# Antibody Fv variants against a GerMN domain-containing protein

The target was a GerMN domain-containing protein from Micrococcaceae.

Target sequence, possibly a single domain: MTVYYVAIGDNGTSGPITGCGDSLVATTTAPVRFTDQVGPSIRTLLANKNRAVGLSGLVNVLYQSNLTYLGGELDGSTITIYLSGQFMLSGVCDIPRAKAQLEFTAMAASGATNARVFVNGRPIDDVLSLK

Starting Fv, numbered sequentially along each chain: VH: QVQLQESGAGLVKPSETLSLTCGVAGGSVKGYSWSWIRQPPGKGLEWIGEIFLAGTANYNPSLKSRVTISVDTSKSQFSLKLSSVTAADTAVYYCARTEVSSSGYLGFGYWGQGTLVTVSS VL: DIQMTQSPSILSASVGDRVTITCRASQSIFTMLAWYQQKPGKAPTLVIYDASKLESGVPSRFSGTESGTEFTLTISSLQPDDFATYYCQQHYNDVATFGQGTKLEIK

Modelled complex:
Amino acid sequence: MTVYYVAIGDNGTSGPITGCGDSLVATTTAPVRFTDQVGPSIRTLLANKNRAVGLSGLVNVLYQSNLTYLGGELDGSTITIYLSGQFMLSGVCDIPRAKAQLEFTAMAASGATNARVFVNGRPIDDVLSLK
Amino acid sequence: QVQLQESGAGLVKPSETLSLTCGVAGGSVKGYSWSWIRQPPGKGLEWIGEIFLAGTANYNPSLKSRVTISVDTSKSQFSLKLSSVTAADTAVYYCARTEVSSSGYLGFGYWGQGTLVTVSS
Amino acid sequence: DIQMTQSPSILSASVGDRVTITCRASQSIFTMLAWYQQKPGKAPTLVIYDASKLESGVPSRFSGTESGTEFTLTISSLQPDDFATYYCQQHYNDVATFGQGTKLEIK
């Protein structure tokens, strides 16, 4: 499974650029099953309650958030995931980081090139007050 | 379009609490990020703090022990309380909305007009 | 803990001049810097975000660049409307810090 964490201030050097000049960095965990990696990948991300990701220097900005994966659907090149719960973030820059961690993890698990995230039935951009 | 307006007492006695409210028109306070910034007369801007996700606050470390920012979604308002004020707290106080997009931090895109608060006996 | 040192404190220039204002961070803040313009008696307005990106509605004569911990705001051909005070602001560590300001005055 592939789960994404943040290299703060890395400015796209180690992976896709995000938010406040960061990089999204893929990490690999043991495979769970062949056919559906979205649920297991998102649950692995949401279950990590440590800000520091081992000794990698990567961070998980979702580490204090209380979110639950409810399901997902792949439609063409777009993966949609549904969550319930609440974000707890340390600062304003964690907002785009949190969104990117969820989206890239879902895309990597599904092969999609686009992602949609809903939290408590609302688009994530509305929940996080993104433009 | 969102409009911000500061209100509150313009004169506060030393050692008392400065209390301001920012009214938000043309939008909701719920789910946005909101800041207070001040400017002493003839001097530069100083960020006081922010509140986001309707409850999480970050404060300027130099003011943290004296500052509380809160949000009232039912009134479309957020507020500032600054305790134990001195003459050094005399400033124009601005409220602002923090702009963040999926592509990054955009800064303070919407500001109130500002309100002068004088600390004097 | 991040200090933003802005220079010069006062800059005198004429309409049509190319002007530059510099802001230096006490440590790396990557591109997490914004520039604001403030006219007397008015609230600041956002000019540049993410070190180099122009806010909507800001004239293209404004530009921002960065090199290491040094950030520059440039106005390529100064207009009468550009005489104001300019502030840089960092947001790297969940704390916003402003530079002390640069007053751009008519010569």
């Amino acid at each position: 499974m592939t789960v994404y964490y943040v290299a703060i201030g890395d400015n796209g050097t180690s992976g896709p650029i995000t938010g406040c000049g960061d990089s999204l960095v893929a990490t690999t965990t043991a495979p769970v099953r062949f056919t559906d990696q979205v649920g297991p990948s998102i649950r692995t991300l949401l279950a990590n309650k440590n800000r520091a990701v081992g000794l990698s220097g990567l961070v998980n900005v979702l580490y204090q958030s209380n979110l639950t994966y409810l399901g997902g659907e792949l439609d063409g090149s777009t993966i949609t995931i549904y969550l319930s719960g609440q974000f707890m973030l340390s600062g304003v820059c964690d907002i785009p980081r949190a969104k990117a961690q969820l989206e890239f993890t879902a895309m990597a698990a599904s092969g999609a090139t686009n992602a949609r995230v809903f939290v408590n039935g609302r688009p994530i951009d509305d929940v996080l007050s993104l433009k | 379009q969102v409009q911000l307006q500061e209100s509150g007492a313009g004169l506060v006695k030393p050692s008392e609490t400065l209390s301001l409210t920012c009214g938000v028109a043309g939008g909701s306070v719920k789910g946005y990020s909101w800041s207070w910034i001040r400017q002493p007369p003839g001097k530069g801007l100083e960020w006081i703090g922010e509140i986001f996700l309707a409850g999480t606050a970050n404060y300027n470390p130099s003011l943290k022990s004296r500052v509380t920012i809160s949000v009232d979604t039912s009134k479309s308002q957020f507020s500032l309380k600054l305790s134990s004020v001195t003459a050094a707290d005399t400033a124009v106080y601005y409220c602002a909305r923090t702009e963040v997009s999926s592509s990054g931090y955009l800064g303070f895109g919407y500001w109130g007009q500002g309100t002068l608060v004088t600390v004097s006996s | 803990d991040i200090q933003m040192t802005q220079s010069p404190s006062i800059l005198s220039a004429s309409v049509g001049d190319r002007v530059t204002i510099t802001c230096r961070a006490s440590q790396s803040i990557f591109t997490m810097l914004a520039w604001y313009q403030q006219k007397p008696g008015k609230a600041p307005t956002l000019v540049i975000y993410d070190a180099s990106k122009l806010e909507s509605g800001v004239p293209s004569r404004f530009s921002g660049t960065e090199s290491g911990t040094e950030f520059t705001l440039t106005i390529s051909s100064l207009q009468p409307d550009d005489f104001a005070t300019y502030y840089c602001q960092q947001h790297y560590n969940d704390v916003a810090t402003f530079g002390q300001g640069t007053k751009l005055e008519i010569k």

All structures and outcomes here came from computational prediction, and none was measured in an experiment.

1. VH p.Gly31Asp replaced a CDR-H1 glycine whose backbone hydrogen-bonded to target Ser129. Compared with the starting Fv, which served as the template, it was predicted to preserve affinity. Asp31 only grazed target Arg122, Val127 and Ser129, while VH Glu99 gained contact with target Lys131 and VH Thr98 left target Val92. These shifts may have balanced out, and the template was unchanged.

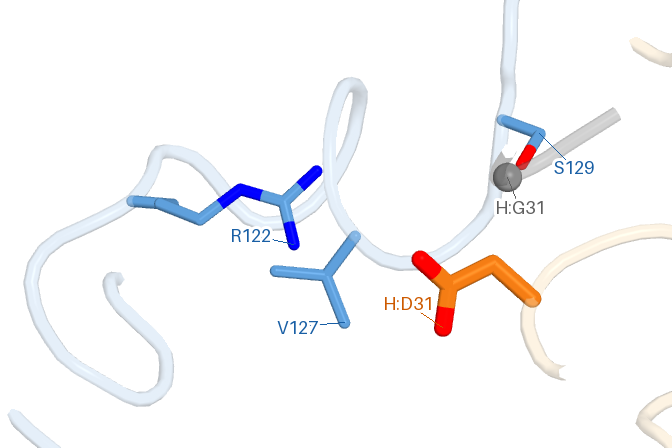
VH p.Gly31Asp near target Arg122, Val127 and Ser129, with the old side chain gray, the new one orange and target residues blue. Only one of the repeated predictions is pictured each time, with dashes for its possible hydrogen bonds; the description keeps to bonds found in a majority of the models.

2. VH p.Thr98Trp, p.Ser102Ala, p.Gly104Lys and p.Tyr105Ser came together in CDR-H3. Thr98 and Tyr105 had rested against target Val92, Ser102 had touched target Lys99, and Gly104 had brushed target Gly19. The variant's predicted grip loosened greatly, and it was dropped. No reliable binding pose emerged, so the loss could not be traced to any one mutation.

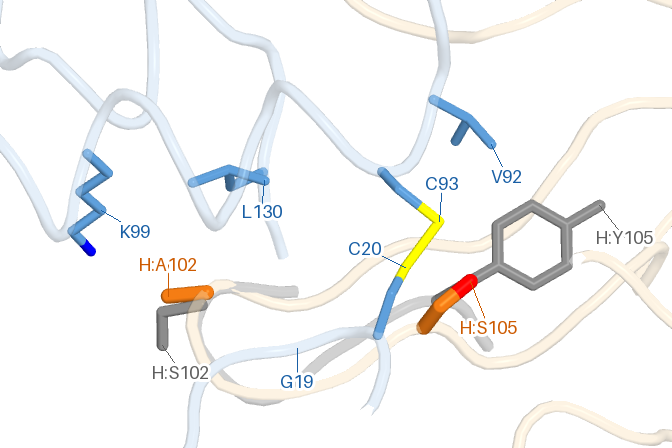
VH p.Ser102Ala and p.Tyr105Ser with target Gly19, Val92 and Lys99.

3. VH p.Ser103Tyr enlarged a CDR-H3 residue that scarcely reached target Gly19. With this mutation, computed affinity stayed about where it was. Tyr103 was equally marginal against Gly19, and VH Leu53 lost contact with target Leu89. The ring apparently found no useful surface and was not kept.

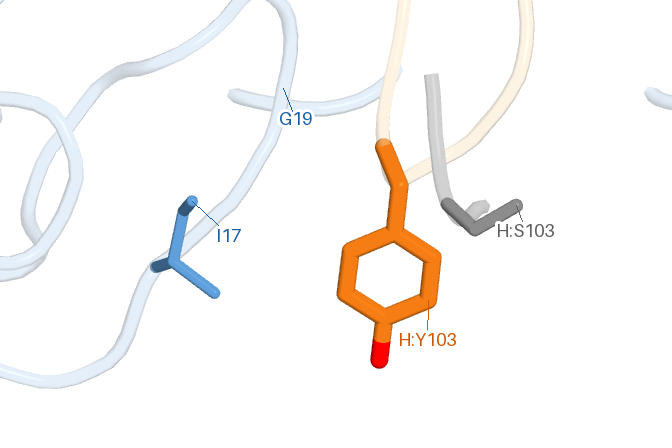
VH p.Ser103Tyr with target Ile17 and Gly19.

4. VH p.Ser102Trp changed the CDR-H3 serine lying against target Lys99. Relative to the template, it was predicted to reduce affinity and was set aside. The complex could not be modelled with confidence, leaving crowding by the large indole as a possible but unconfirmed reason.

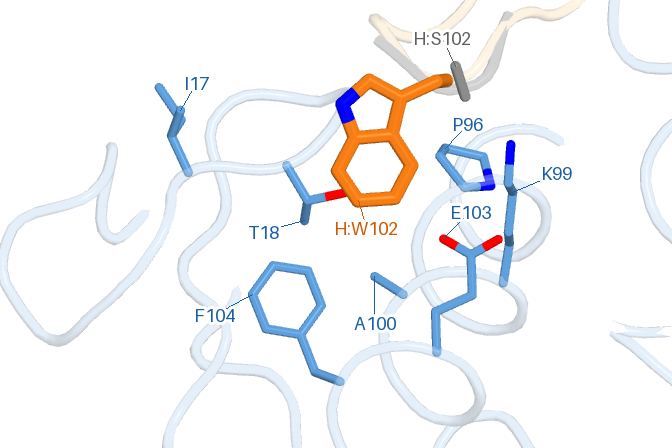
VH p.Ser102Trp with target Pro96, Lys99, Glu103 and Phe104.

5. VH p.Phe52Lys, p.Gly104Gln and p.Tyr105Met were combined with VL p.Met32Tyr. VH Phe52 in CDR-H2 had covered target Leu89, Ser90 and Gly91. VH Gly104 had skimmed target Gly19, VH Tyr105 had met target Val92, and VL Met32 in CDR-L1 had touched target Cys20. The modelled grip loosened sharply, and the template stood. A charge at a packing position may have been costly, but without a dependable pose or single-mutation comparisons, the cause remained open.

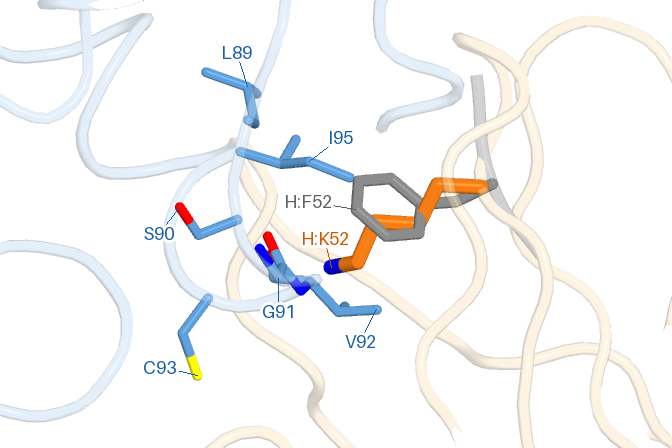
VH p.Phe52Lys, with the variant laid onto the template's pose, beside target Leu89, Ser90, Gly91 and Val92.

6. VL p.Phe30Gly removed a CDR-L1 ring that leaned on target Gly9. With it, predicted affinity was essentially unchanged. Gly30 made no consistent contact. VH Glu99 gained contact with target Lys131, while VH Tyr32 lost its backbone hydrogen bond to target Ser129, and VH Leu53 and Tyr105 left target Leu89 and Val92, respectively. The ring seemed dispensable, but the template retained it.

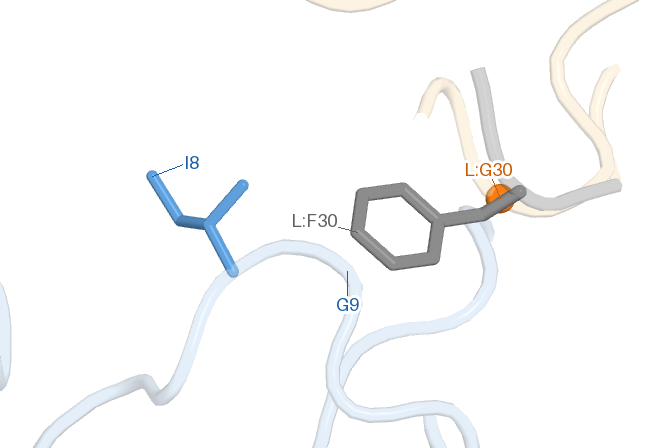
VL p.Phe30Gly with target Ile8 and Gly9.

7. VH p.Phe52Leu exchanged the CDR-H2 ring over target Leu89, Ser90 and Gly91 for a branched aliphatic side chain. It was predicted to enhance affinity greatly and became the template. Leu52 settled against target Gly91 and Val92, suggesting that a smaller hydrophobic group fitted this loop better. VH Ser102 gained a hydrogen bond to target Lys99, and VL Phe30 reached target Gly21. The gain came despite VH Arg97 approaching the similarly charged target Lys131. Also lost were the VH Tyr32 hydrogen bond to target Ser129, VH Val100 packing with target Pro96, and VH Tyr105 packing with target Val92.

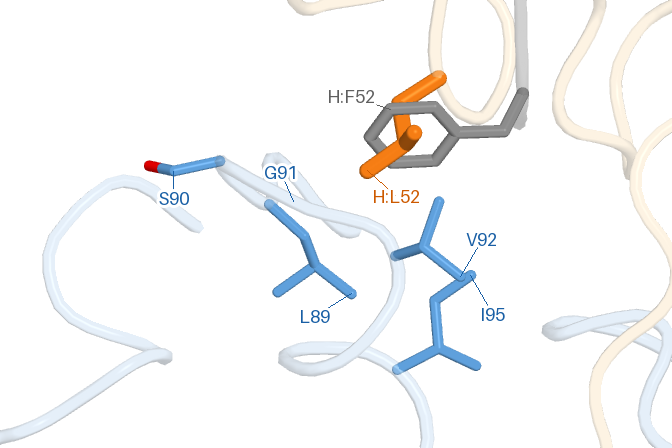
VH p.Phe52Leu with target Leu89, Gly91, Val92 and Ile95.

8. VH p.Glu99Tyr replaced a CDR-H3 glutamate that lay against target Lys131 and formed a salt bridge with it. The predicted grip loosened, so Glu99 stayed. Tyr99 touched target Ile95, Leu128 and Ser129 and hydrogen-bonded to the Leu128 backbone. Nearby contacts shifted, with VH Gly31 losing its hydrogen bond to Ser129 and VH Val100 trading target Leu130 for Pro96. The added packing probably could not repay the lost charge pair.

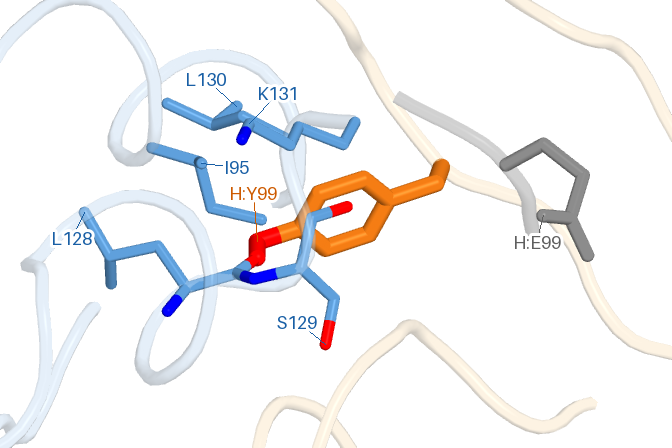
VH p.Glu99Tyr with target Ile95, Leu128, Ser129 and Lys131.

9. VH p.Gly31His added an imidazole where the CDR-H1 backbone bonded to target Ser129. With this mutation, computed affinity fell, and it was not adopted. His31 hydrogen-bonded to target Arg122 and the target Val127 backbone, VH Tyr32 regained its bond to Ser129, and VH Leu52 reached target Ile95. VH Ser102 lost its bond to target Lys99, but the contacts did not clearly explain the decline.

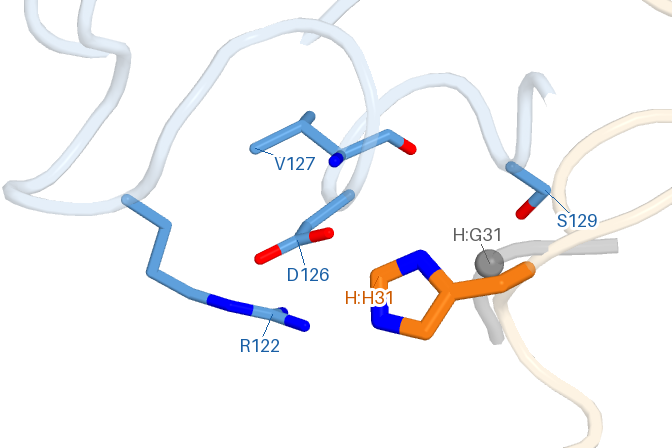
VH p.Gly31His with target Arg122, Val127 and Ser129.

10. VH p.Tyr32Pro altered a CDR-H1 residue resting on target Ser129. It was predicted to preserve the template's affinity and was not carried forward. Pro32 touched target Ile95 as well as Ser129. New backbone hydrogen bonds joined VH Ala54 to target Leu89 and VH Ser102 to target Gly19. However, VH Thr56 exchanged its bond to Leu89 for contact with target Met88, and VH Val100 left target Leu130, so the changes plausibly cancelled.

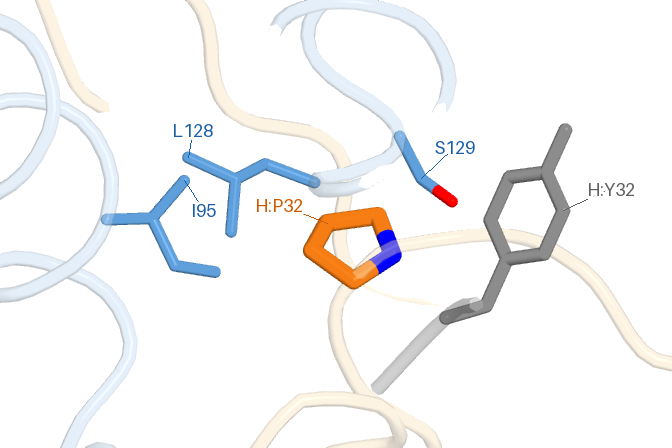
VH p.Tyr32Pro with target Ile95, Leu128 and Ser129.

11. VL p.Met32Val shortened the CDR-L1 side chain contacting target Cys20 and Cys93. The modelled grip tightened, and the mutation joined VH Leu52 in the template. Val32 kept both cysteine contacts, VH Ser102 gained a backbone-to-backbone hydrogen bond with target Gly19, and VH Tyr105 returned to target Val92. The compact valine may have given CDR-H3 room to settle.

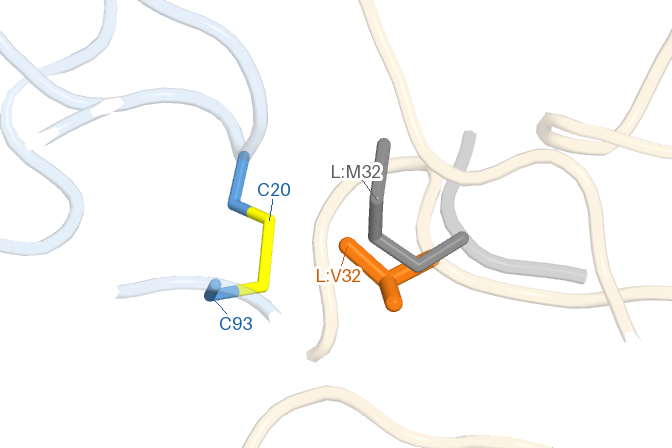
VL p.Met32Val with target Cys20 and Cys93.

12. VL p.Phe30Ser replaced the ring that by then touched target Gly9, Asn11 and Gly21. With serine, predicted affinity held about level, and the template was unchanged. Ser30 hydrogen-bonded to the backbone of target Cys20. Since glycine had also been tolerated, aromatic packing here probably contributed little.

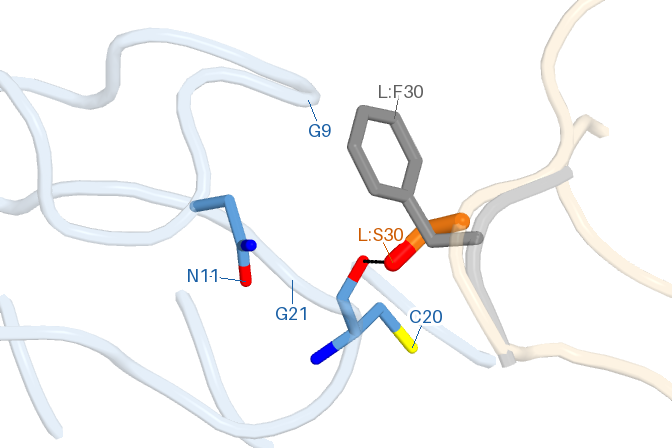
VL p.Phe30Ser with target Gly9, Asn11, Cys20 and Gly21.

13. VH p.Leu52His changed the CDR-H2 leucine, which in this template contacted target Leu89, Gly91 and Val92. It was predicted to reduce affinity, so leucine remained. His52 kept the Gly91 and Val92 contacts but missed Leu89, while VH Thr56 gained contact with target Ser90. Together with the phenylalanine comparison, this suggested that the loop preferred a branched, nonpolar group to a flat ring.

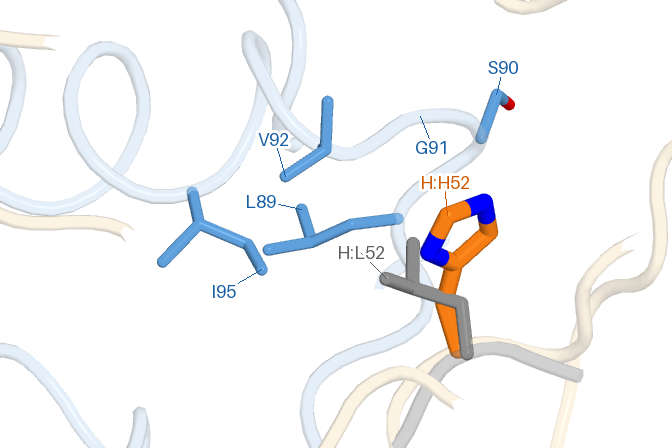
VH p.Leu52His with target Leu89, Ser90, Gly91 and Val92.

14. VH p.Gly31Asp and p.Thr98Ile were combined with VL p.Phe30Ser and p.Asp94Leu. VH Gly31 had bonded to target Ser129, and VH Thr98 had touched target Val92. VL Phe30 had covered target Gly9, Asn11 and Gly21, while VL Asp94 in CDR-L3 had grazed target Ser90 and Gly91. With these mutations, predicted affinity rose, and all were kept. VH Asp31 formed a salt bridge with target Arg122, touched target Val127 and retained the backbone bond to Ser129, although VH Lys30 also neared the positive Arg122. VH Ile98 stayed on Val92, VL Ser30 hydrogen-bonded to Asn11, and VL Leu94 rested on Ser90. VH Leu53 moved from target Leu89 to Ile95 and Leu128. The charge pair and added nonpolar surface may have helped, but no mutation could be credited individually. VH Asp31 and VL Ser30 had each been neutral alone in earlier templates.

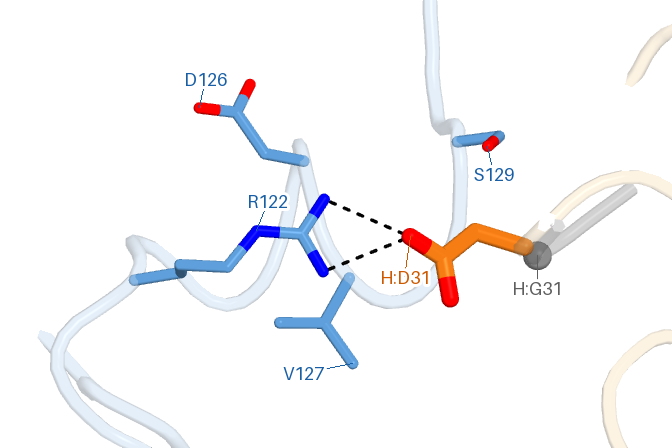
VH p.Gly31Asp with target Arg122, Asp126, Val127 and Ser129.

The best design overall came from trial 14 and was predicted to bind far better than the starting Fv. It carried VH p.Gly31Asp, p.Phe52Leu and p.Thr98Ile, with VL p.Phe30Ser, p.Met32Val and p.Asp94Leu.

Final sequence: VH: QVQLQESGAGLVKPSETLSLTCGVAGGSVKDYSWSWIRQPPGKGLEWIGEILLAGTANYNPSLKSRVTISVDTSKSQFSLKLSSVTAADTAVYYCARIEVSSSGYLGFGYWGQGTLVTVSS VL: DIQMTQSPSILSASVGDRVTITCRASQSISTVLAWYQQKPGKAPTLVIYDASKLESGVPSRFSGTESGTEFTLTISSLQPDDFATYYCQQHYNLVATFGQGTKLEIK

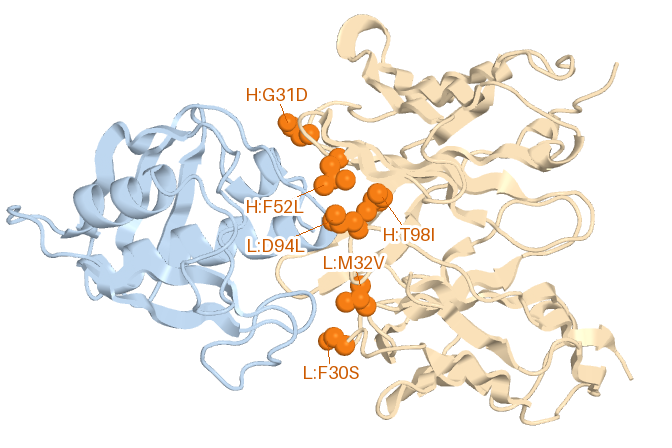
The final complex, with the target pale blue, the binder pale orange and side chains that differ from the start as orange spheres.

The predictions favored modestly sized aliphatic side chains against the target's Leu89 to Cys93 stretch and Cys20. The clearest cases were VH Leu52 on target Gly91 and Val92, and VL Val32 on the two cysteines. VH Ile98 and VL Leu94 fitted that pattern but were supported only in combination. The predictions also favored an acidic VH Glu99 opposite target Lys131 and a small, polar VH Ser102 by target Gly19 and Lys99. VH Val100, never varied, lay against target Ile95, Pro96 and Leu130 in the final model, and VH Asp31 paired with target Arg122, though its own benefit was unproven.

The predictions disfavored phenylalanine or histidine at VH 52, histidine at VH 31, tyrosine at VH 99 and tryptophan at VH 102. Both combinations that replaced VH Gly104 and Tyr105 fared very poorly, although other mutations may have been responsible. VL 30, VH 32 and VH 103 tolerated the substitutions tried and appeared to offer the most freedom.